# Reading a nanobody interface on a manganese transport regulator

The target is a manganese transport regulator, or possibly one domain of it, with this sequence: MDTSNQNKKNITASLEDYLETIYFLNNEEGVRVTDIATHLSISKPSVNRAINTLKSQGLVTHEHYGALFLTDEGLKIAKNLAKRHFVLKRFLHKVLKVEASVAEQEACMIEHCLSAETFEKLEKFVDTVLKK

The binder is a nanobody, numbered sequentially along its chain, and starts as: EVQLVESGGGLVQPGGSLRLSCAASGFTFSSYLMSWVRQAPGKGLEWIGRIFDFGQTRYNPSLESLVTISRDNSKNTLYLQMNSLRAEDTATYYCARERILVNPKGKRKDYWGQGTTVTVSS

Predicted starting complex, target first:
Amino acid sequence: MDTSNQNKKNITASLEDYLETIYFLNNEEGVRVTDIATHLSISKPSVNRAINTLKSQGLVTHEHYGALFLTDEGLKIAKNLAKRHFVLKRFLHKVLKVEASVAEQEACMIEHCLSAETFEKLEKFVDTVLKK
Amino acid sequence: EVQLVESGGGLVQPGGSLRLSCAASGFTFSSYLMSWVRQAPGKGLEWIGRIFDFGQTRYNPSLESLVTISRDNSKNTLYLQMNSLRAEDTATYYCARERILVNPKGKRKDYWGQGTTVTVSS
Repeated sequence: MDTSNQNKKNITASLEDYLETIYFLNNEEGVRVTDIATHLSISKPSVNRAINTLKSQGLVTHEHYGALFLTDEGLKIAKNLAKRHFVLKRFLHKVLKVEASVAEQEACMIEHCLSAETFEKLEKFVDTVLKK
Repeated sequence: EVQLVESGGGLVQPGGSLRLSCAASGFTFSSYLMSWVRQAPGKGLEWIGRIFDFGQTRYNPSLESLVTISRDNSKNTLYLQMNSLRAEDTATYYCARERILVNPKGKRKDYWGQGTTVTVSS
């Protein structure tokens, strides 16, 4: 992954998935590496490597007993990704009638690919069609 | 001032269904996560689940098949649908406003309702 070309933190799609997972699993005790590994079905060493990268970028913190929290910057990014995922899944499943498990998988793949402008137009369309 | 008022509790027979409501005021409801928590007599608090501001939900795995959380942002109302109720579901049910924590010293649930009591009894 190449993060050298921008002032802003560049995050790979796979690193973004970790932020979204931490956001989703957030609780008062923090998020554990074990919970992330189970949720994403990947090894603990892989999770630890990703977490170290996210820490170096100022997006997560490691607290007592290995608990992970999002920073304010990490939270902003993670919330945006979680919203993208949900809207895309609703579009695929509720508008296009794609089977729910397929819609889940394809939403995960697409959420990293859309420009902000395209996503905003899609969100408005979904809201209009579903009236919610 | 932030207010959360639960309603819809009462006596219900085993196997029955019940929908609880939580009316919110004093804040921008559509911008917050919301959750349901219950407390059976003599027991500790049990988290039921949460709903994000954009509508996605997450549940306590042990309750996931029995409950559905929803929200209507136009009515500032949070809902809990419970099905196939059992005696062990007898509890006081609370709604709470939530925020994502960025450190361990914060409170995830910063405002609570007064609760509504559900009794499941034959």

The site on the target includes a helix and loop running from Tyr23 to Glu28, strand residues such as Glu63 and Phe69, and another helix bearing Lys79 and Phe86. The nanobody meets it with two loops, CDR2 (positions 50 to 58 here) and CDR3 (98 to 109). Every structure and every shift in binding described below is computed, and none is measured. Each candidate is built on the best design so far and compared with it, and its changes carry forward only if it takes that place.

1. In the binder's CDR3, Pro104 rests against the target's Glu63 and Phe69. What does P104L do? It is predicted to be very harmful, and the starting design stays. The model finds no dependable placement for the nanobody, so there are no new contacts to explain the loss.

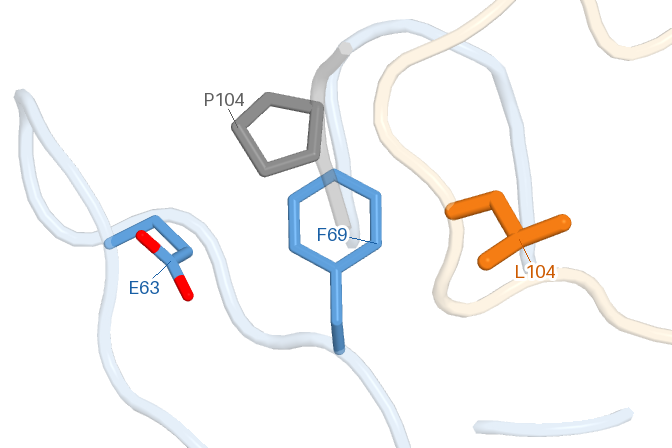
P104L is laid onto the earlier design's pose, with the old side chain gray, the new one orange and the target's Glu63 and Phe69 blue. These views use one predicted model apiece and draw its polar contacts as dashes; the text follows the consensus of the predictions, so the two can differ.

2. The binder's Gly55, in CDR2, only grazes the target's Phe86. What if G55M is paired with P104G, which removes the proline beside the target's Glu63 and Phe69? Computed binding goes up, making this the best design so far. Met55 lies against Phe86, while Gly104 hardly reaches Phe69. CDR3 also resettles: Asn103 forms a backbone hydrogen bond with the target's Leu70, and Val102 meets its Thr71 and Asp72, though Leu101 lets go of its Asn26 and Glu28. Added hydrophobic contact, a more flexible loop or both could account for the gain.

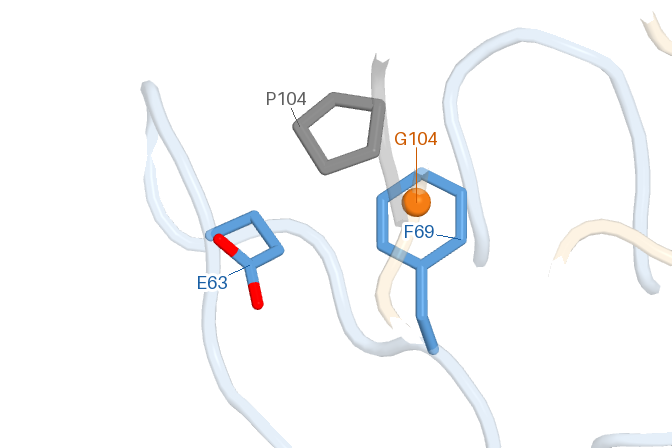
P104G is shown beside the target's Glu63 and Phe69.

3. Gln56 in CDR2 leans on the target's Phe24 and Phe86, while Lys107 in CDR3 has no lasting partner. How do Q56M and K107V fare together? The candidate is predicted to bind better, and both changes carry forward. Met56 adds the target's Tyr23 to those two rings. Val107 sits against the target's Asn26 and Asn27, pairing backbones with the latter, and the binder's Arg58 gains hydrogen bonds to the same stretch. Methionine plausibly suits an aromatic patch better than polar glutamine does, but neither change is tested alone.

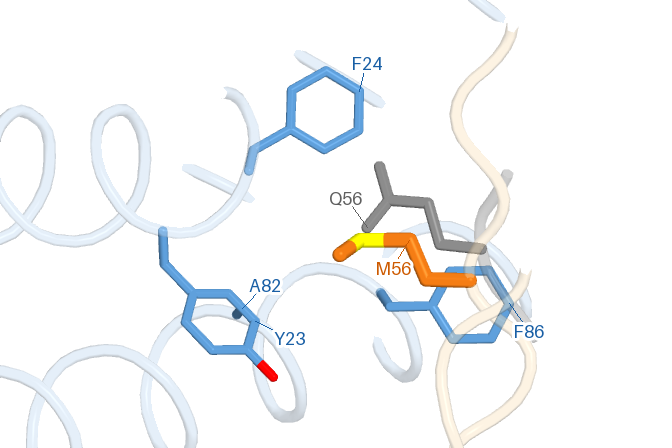
Q56M is shown among the target's Tyr23, Phe24, Ala82 and Phe86.

4. Next door in CDR2, Thr57 merely brushes the target's Phe24. Does T57N matter? Computed binding goes down sharply, and threonine stays. No reliable complex emerges, and so faint a contact does not explain why. Perhaps the branched threonine helps shape the backbone between the binder's Met56 and Arg58.

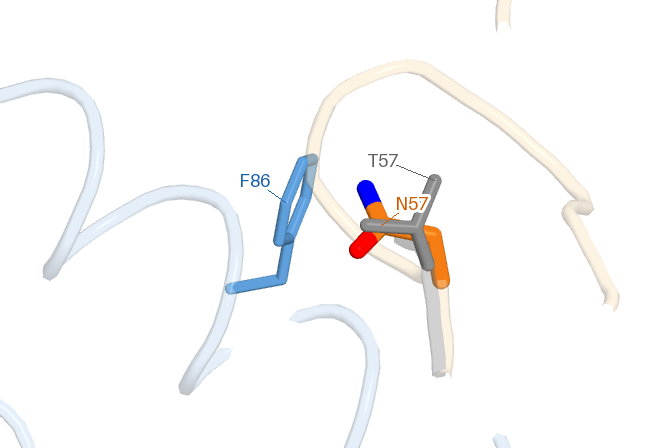
T57N is laid onto the earlier design's pose, with the target's Phe86 drawn.

5. The binder's Asp53 forms a salt bridge with the target's Lys79, and Val107 lies along the target's Asn26 and Asn27. What follows from D53W with V107Y? The predicted effect is strongly negative, and neither is kept. The nanobody's position becomes uncertain. Tryptophan cannot supply the charge that pairs with lysine, which is a likely cost, although the tyrosine may contribute too.

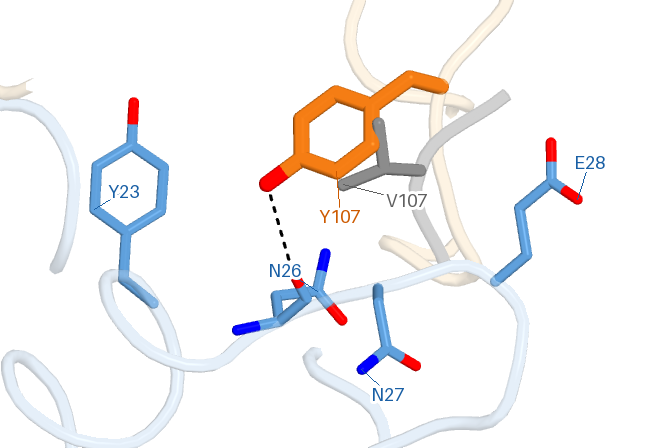
V107Y is shown with the target's Tyr23, Asn26, Asn27 and Glu28.

6. Phe52 in CDR2 presses on the target's Tyr23, and Lys105 in CDR3 just reaches its Phe69. What about F52I with K105F? This candidate is much less likely to bind, by the model, and is set aside. It has no trustworthy structure to inspect. Losing the contact between two rings could be responsible, as could placing a bulky hydrophobic group in CDR3.

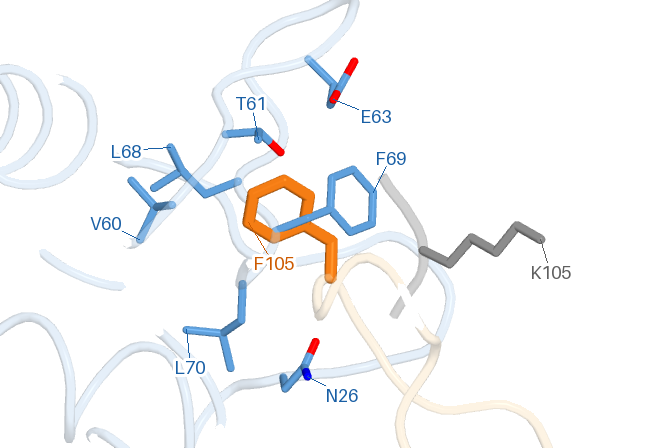
K105F is laid onto the earlier design's pose near target residues including Thr61, Glu63, Phe69 and Leu70.

7. The binder's Asn103 holds the target's Leu70 through a bond between their backbones. How does N103Y compare? It is predicted to bind worse, so asparagine remains. Tyr103 keeps the bond and adds contact with the target's Thr61 and Thr71. Over in CDR2, however, Arg50 loses its hydrogen bond to the target's Asn26, and Phe54 leaves its Tyr23. A local gain seems to be paid for by a poorer fit elsewhere.

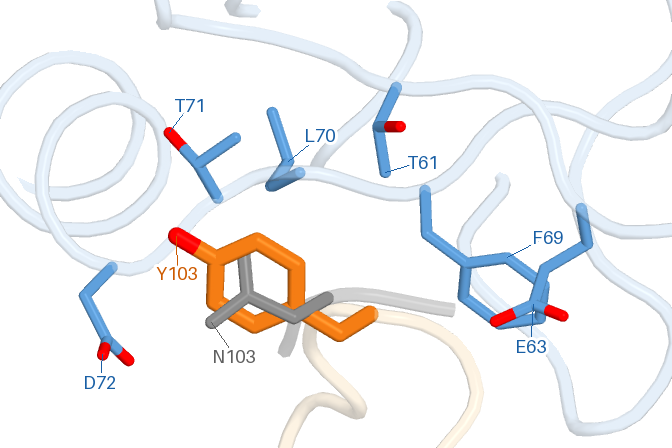
N103Y is shown with the target's Thr61, Glu63, Phe69, Leu70, Thr71 and Asp72.

8. Arg50, at the start of CDR2, donates a hydrogen bond to the backbone of the target's Asn26. What happens with R50F? The change is predicted to be very harmful and is dropped. The model cannot settle on a bound arrangement. Phenylalanine has no side-chain donor, which suggests that arginine's polar reach matters here.

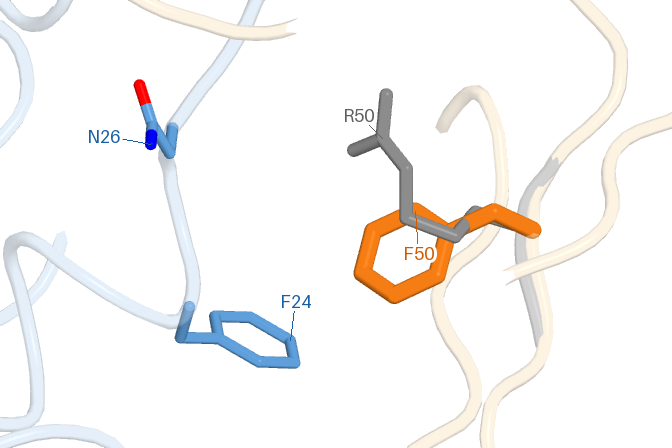
R50F is laid onto the earlier design's pose beside the target's Phe24 and Asn26.

9. The binder's Met56 touches the target's Tyr23, Phe24 and Phe86, while Asn103 pairs with the target's Leu70. Where do M56V and N103W lead? Computed binding falls steeply, leaving the best design so far unchanged. Val56 no longer reaches Tyr23, and the binder's Phe54 loses the target's Lys79. Trp103 keeps the backbone bond and meets the target's Thr61 and Thr71, as tyrosine does. A short side chain at 56 and a large ring at 103 may both be costly.

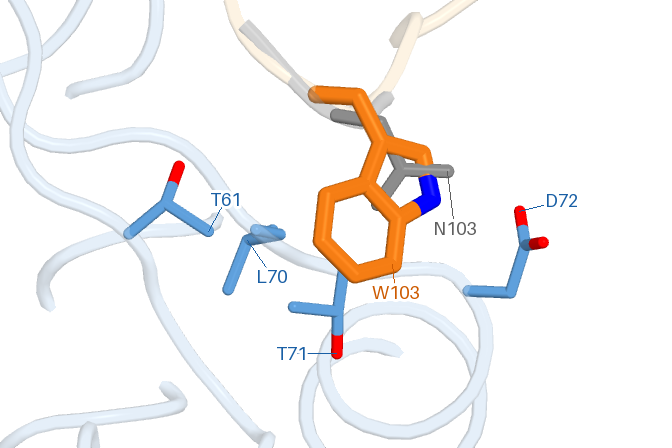
N103W is shown beside the target's Thr61, Leu70, Thr71 and Asp72.

10. In CDR2, Asp53 pairs with the target's Lys79, and Phe54 nestles among its Tyr23, Lys79, Ala82, Lys83 and Phe86. What is the effect of D53S with F54M? The candidate is predicted to bind far worse and goes no further. No convincing placement is found. The pair removes both a charge and a well-surrounded ring, and either loss might be enough.

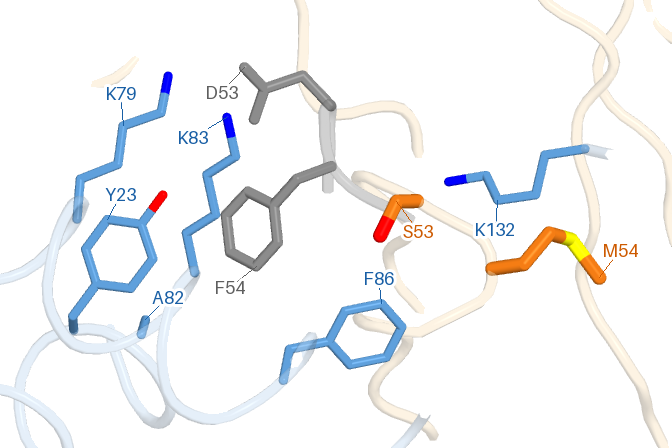
F54M and D53S are laid onto the earlier design's pose near target residues including Tyr23, Lys79, Ala82, Lys83 and Phe86.

11. Consider the same binder ring, Phe54, along with Asn103 and its backbone bond to the target's Leu70. How do F54Y and N103S turn out? The predicted effect is negative, and both are discarded. Ser103 preserves the bond, but Tyr54 retains only the target's Lys83 and Phe86, and the binder's Arg58 loses its bond to the target's Asn26. The added hydroxyl may fit poorly between the helices, though serine could share the blame.

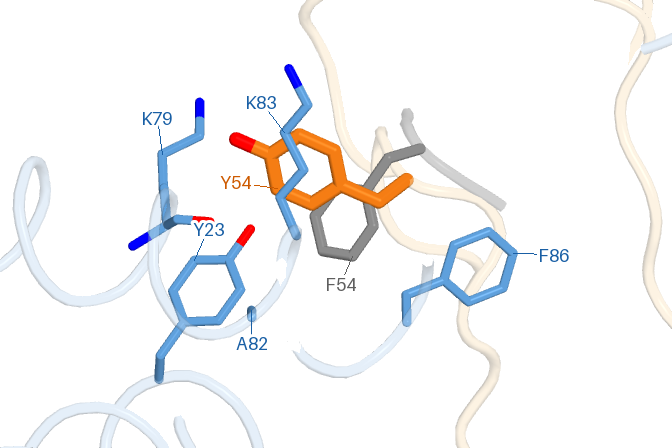
F54Y is shown among the target's Tyr23, Lys79, Ala82, Lys83 and Phe86.

12. The binder's Met56 occupies the target's aromatic patch, and Val102 in CDR3 sits against the target's Thr71, Asp72 and Leu75. What comes of enlarging both, with M56W and V102L? The pair is predicted to be very harmful and is not kept. Trp56 holds the aromatic contacts and adds the target's Ala82, but Leu102 keeps only Asp72. The binder's Asn103 also trades its backbone pairing with the target's Leu70 for a bond to Asp72. Extra bulk at either position may shift CDR3 away from the strand.

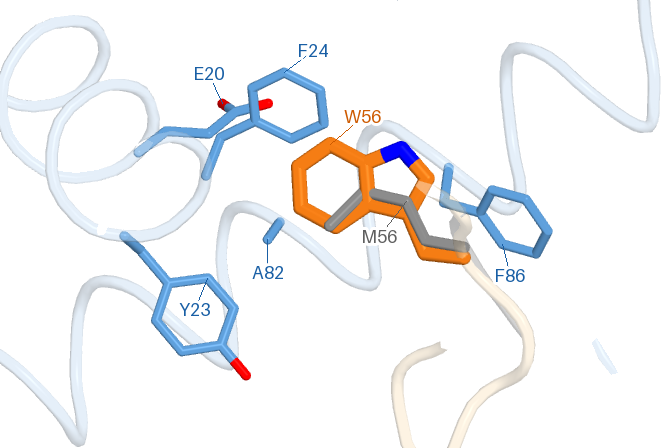
M56W is shown with the target's Glu20, Tyr23, Phe24, Ala82 and Phe86.

13. Val107 in CDR3 rests on the target's Asn26 and Asn27 and bonds to the latter's backbone. What does V107H do? By the model, the candidate is less likely to bind, so valine stays. His107 gives up those contacts and only skims the target's Glu28, while the binder's Arg50 and Arg58 lose hydrogen bonds to the target's backbone. Compact valine probably lets both binder loops sit close to this stretch.

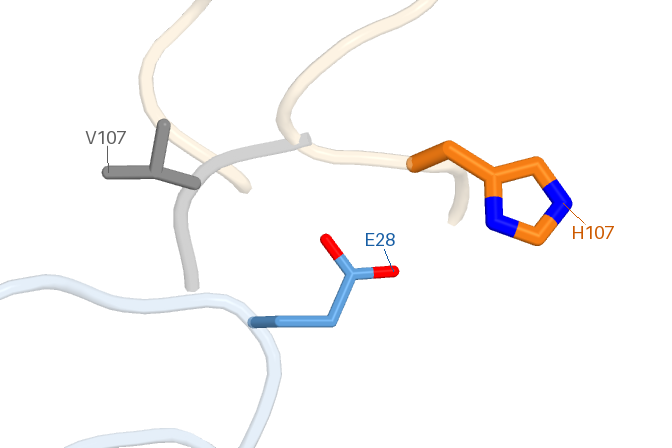
V107H is shown near the target's Glu28, with the old binder laid onto the new pose.

14. The binder's Arg58 lies over the target's Phe24 and Leu25 and bonds to their backbones and that of Asn26. Val102 in CDR3 touches the target's Thr71, Asp72 and Leu75. What about R58W with V102M? Computed binding drops a long way, and the candidate is rejected. The complex is too uncertain to read. Tryptophan is unlikely to reproduce arginine's spread of hydrogen bonds, though the effect of methionine cannot be separated.

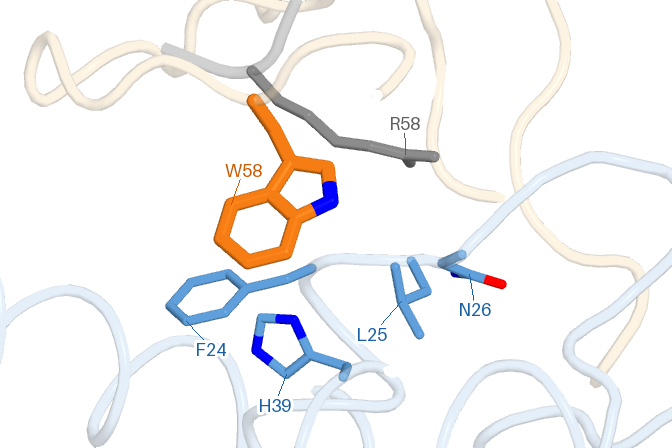
R58W is shown with the target's Phe24, Leu25, Asn26 and His39.

15. In CDR2, Phe52 meets the target's Tyr23 and Asp53 its Lys79. What if F52V and D53W move the aromatic side chain along by one position? The predicted effect is strongly negative, and the old residues remain. The model offers no reliable arrangement. The result echoes the other candidates that lose this ring or this salt bridge, but none isolates either position.

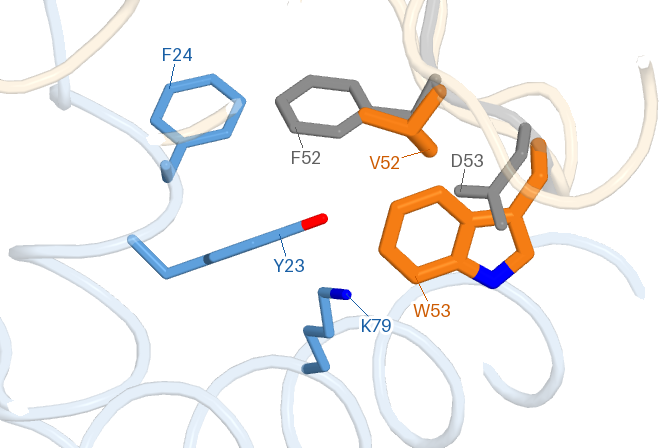
D53W and F52V are shown with the target's Tyr23, Phe24 and Lys79.

16. The binder's Arg50 bonds to the target's Asn26, and Met56 spans the target's Tyr23, Phe24 and Phe86. How do R50K and M56L fare, keeping positive charge and hydrophobic character respectively? The candidate is predicted to bind far worse and is left behind. Lys50 makes only glancing contact, without the hydrogen bond. Leu56 misses Tyr23, and the binder's Phe54 slips from the target's Tyr23 and Lys79. Reach and shape appear to matter beyond chemical class, at one position or both.

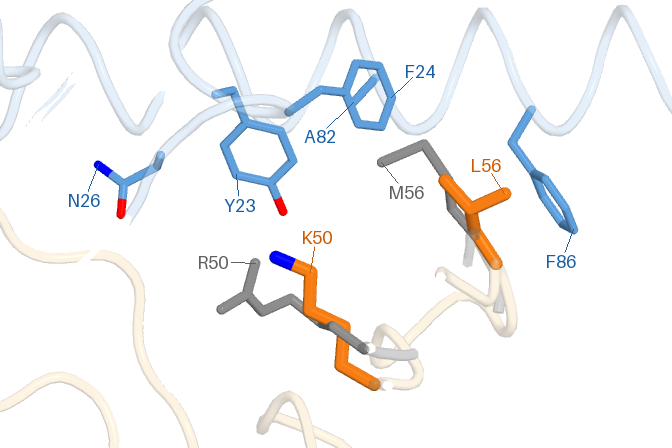
M56L and R50K are shown with the target's Tyr23, Phe24, Asn26, Ala82 and Phe86.

17. Gly104 in CDR3 makes only faint contact with the target's Thr61, Glu63 and Phe69. What does G104F bring? It is predicted to be helpful, and the candidate becomes the best design so far. Phe104 lies against all three, and its backbone forms a hydrogen bond to Thr61. A flat ring plausibly covers this strand surface well. Bulk alone therefore seems not to explain the P104L result: leucine has a different shape, and it is tried before the changes at 55, 56 and 107.

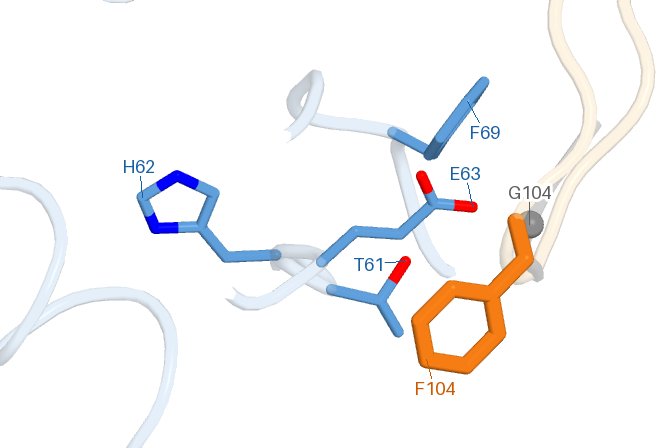
G104F is shown beside the target's Thr61, His62, Glu63 and Phe69.

The best design overall is candidate 17, which differs from the start by G55M, Q56M, P104F and K107V and is predicted to bind far better, with a confidently modelled interface. Its sequence is: EVQLVESGGGLVQPGGSLRLSCAASGFTFSSYLMSWVRQAPGKGLEWIGRIFDFMMTRYNPSLESLVTISRDNSKNTLYLQMNSLRAEDTATYYCARERILVNFKGVRKDYWGQGTTVTVSS

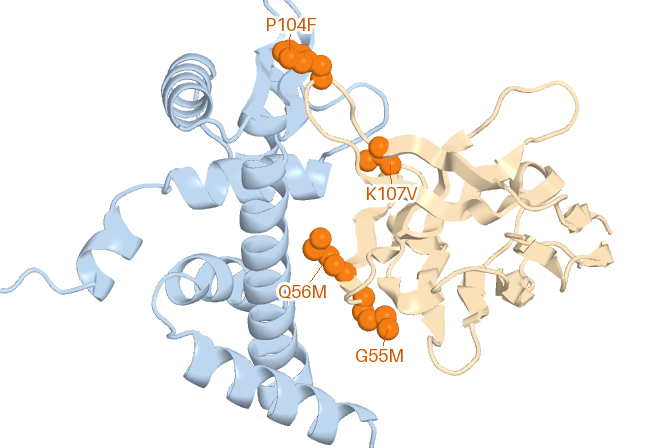
The whole final complex is shown with the target pale blue, the binder pale orange and the side chains that differ from the start as orange spheres.

Against this target, the predictions favor a CDR2 that covers the aromatic patch of Tyr23, Phe24 and Phe86, using phenylalanines at binder positions 52 and 54 and flexible methionines at 55 and 56. Around that core, they favor Asp53 opposite the target's Lys79, threonine at 57, and arginines at 50 and 58 to bond with the target's backbone from Phe24 to Asn26. In CDR3 they favor compact valines at 102 and 107, a modest side chain such as asparagine at 103, whose backbone pairs with the target's Leu70, and phenylalanine at 104 over the strands.

The predictions argue against removing the binder's arginines or its Asp53 salt bridge, putting branched or oversized side chains at 56, and placing rings at 103 or 107. The evidence is most direct at 50, 57, 103, 104 and 107, where changes are tested alone, and elsewhere it rests on pairs. Throughout, they favor added contact that leaves both loops seated and the hydrogen bonds to the target's backbone largely intact.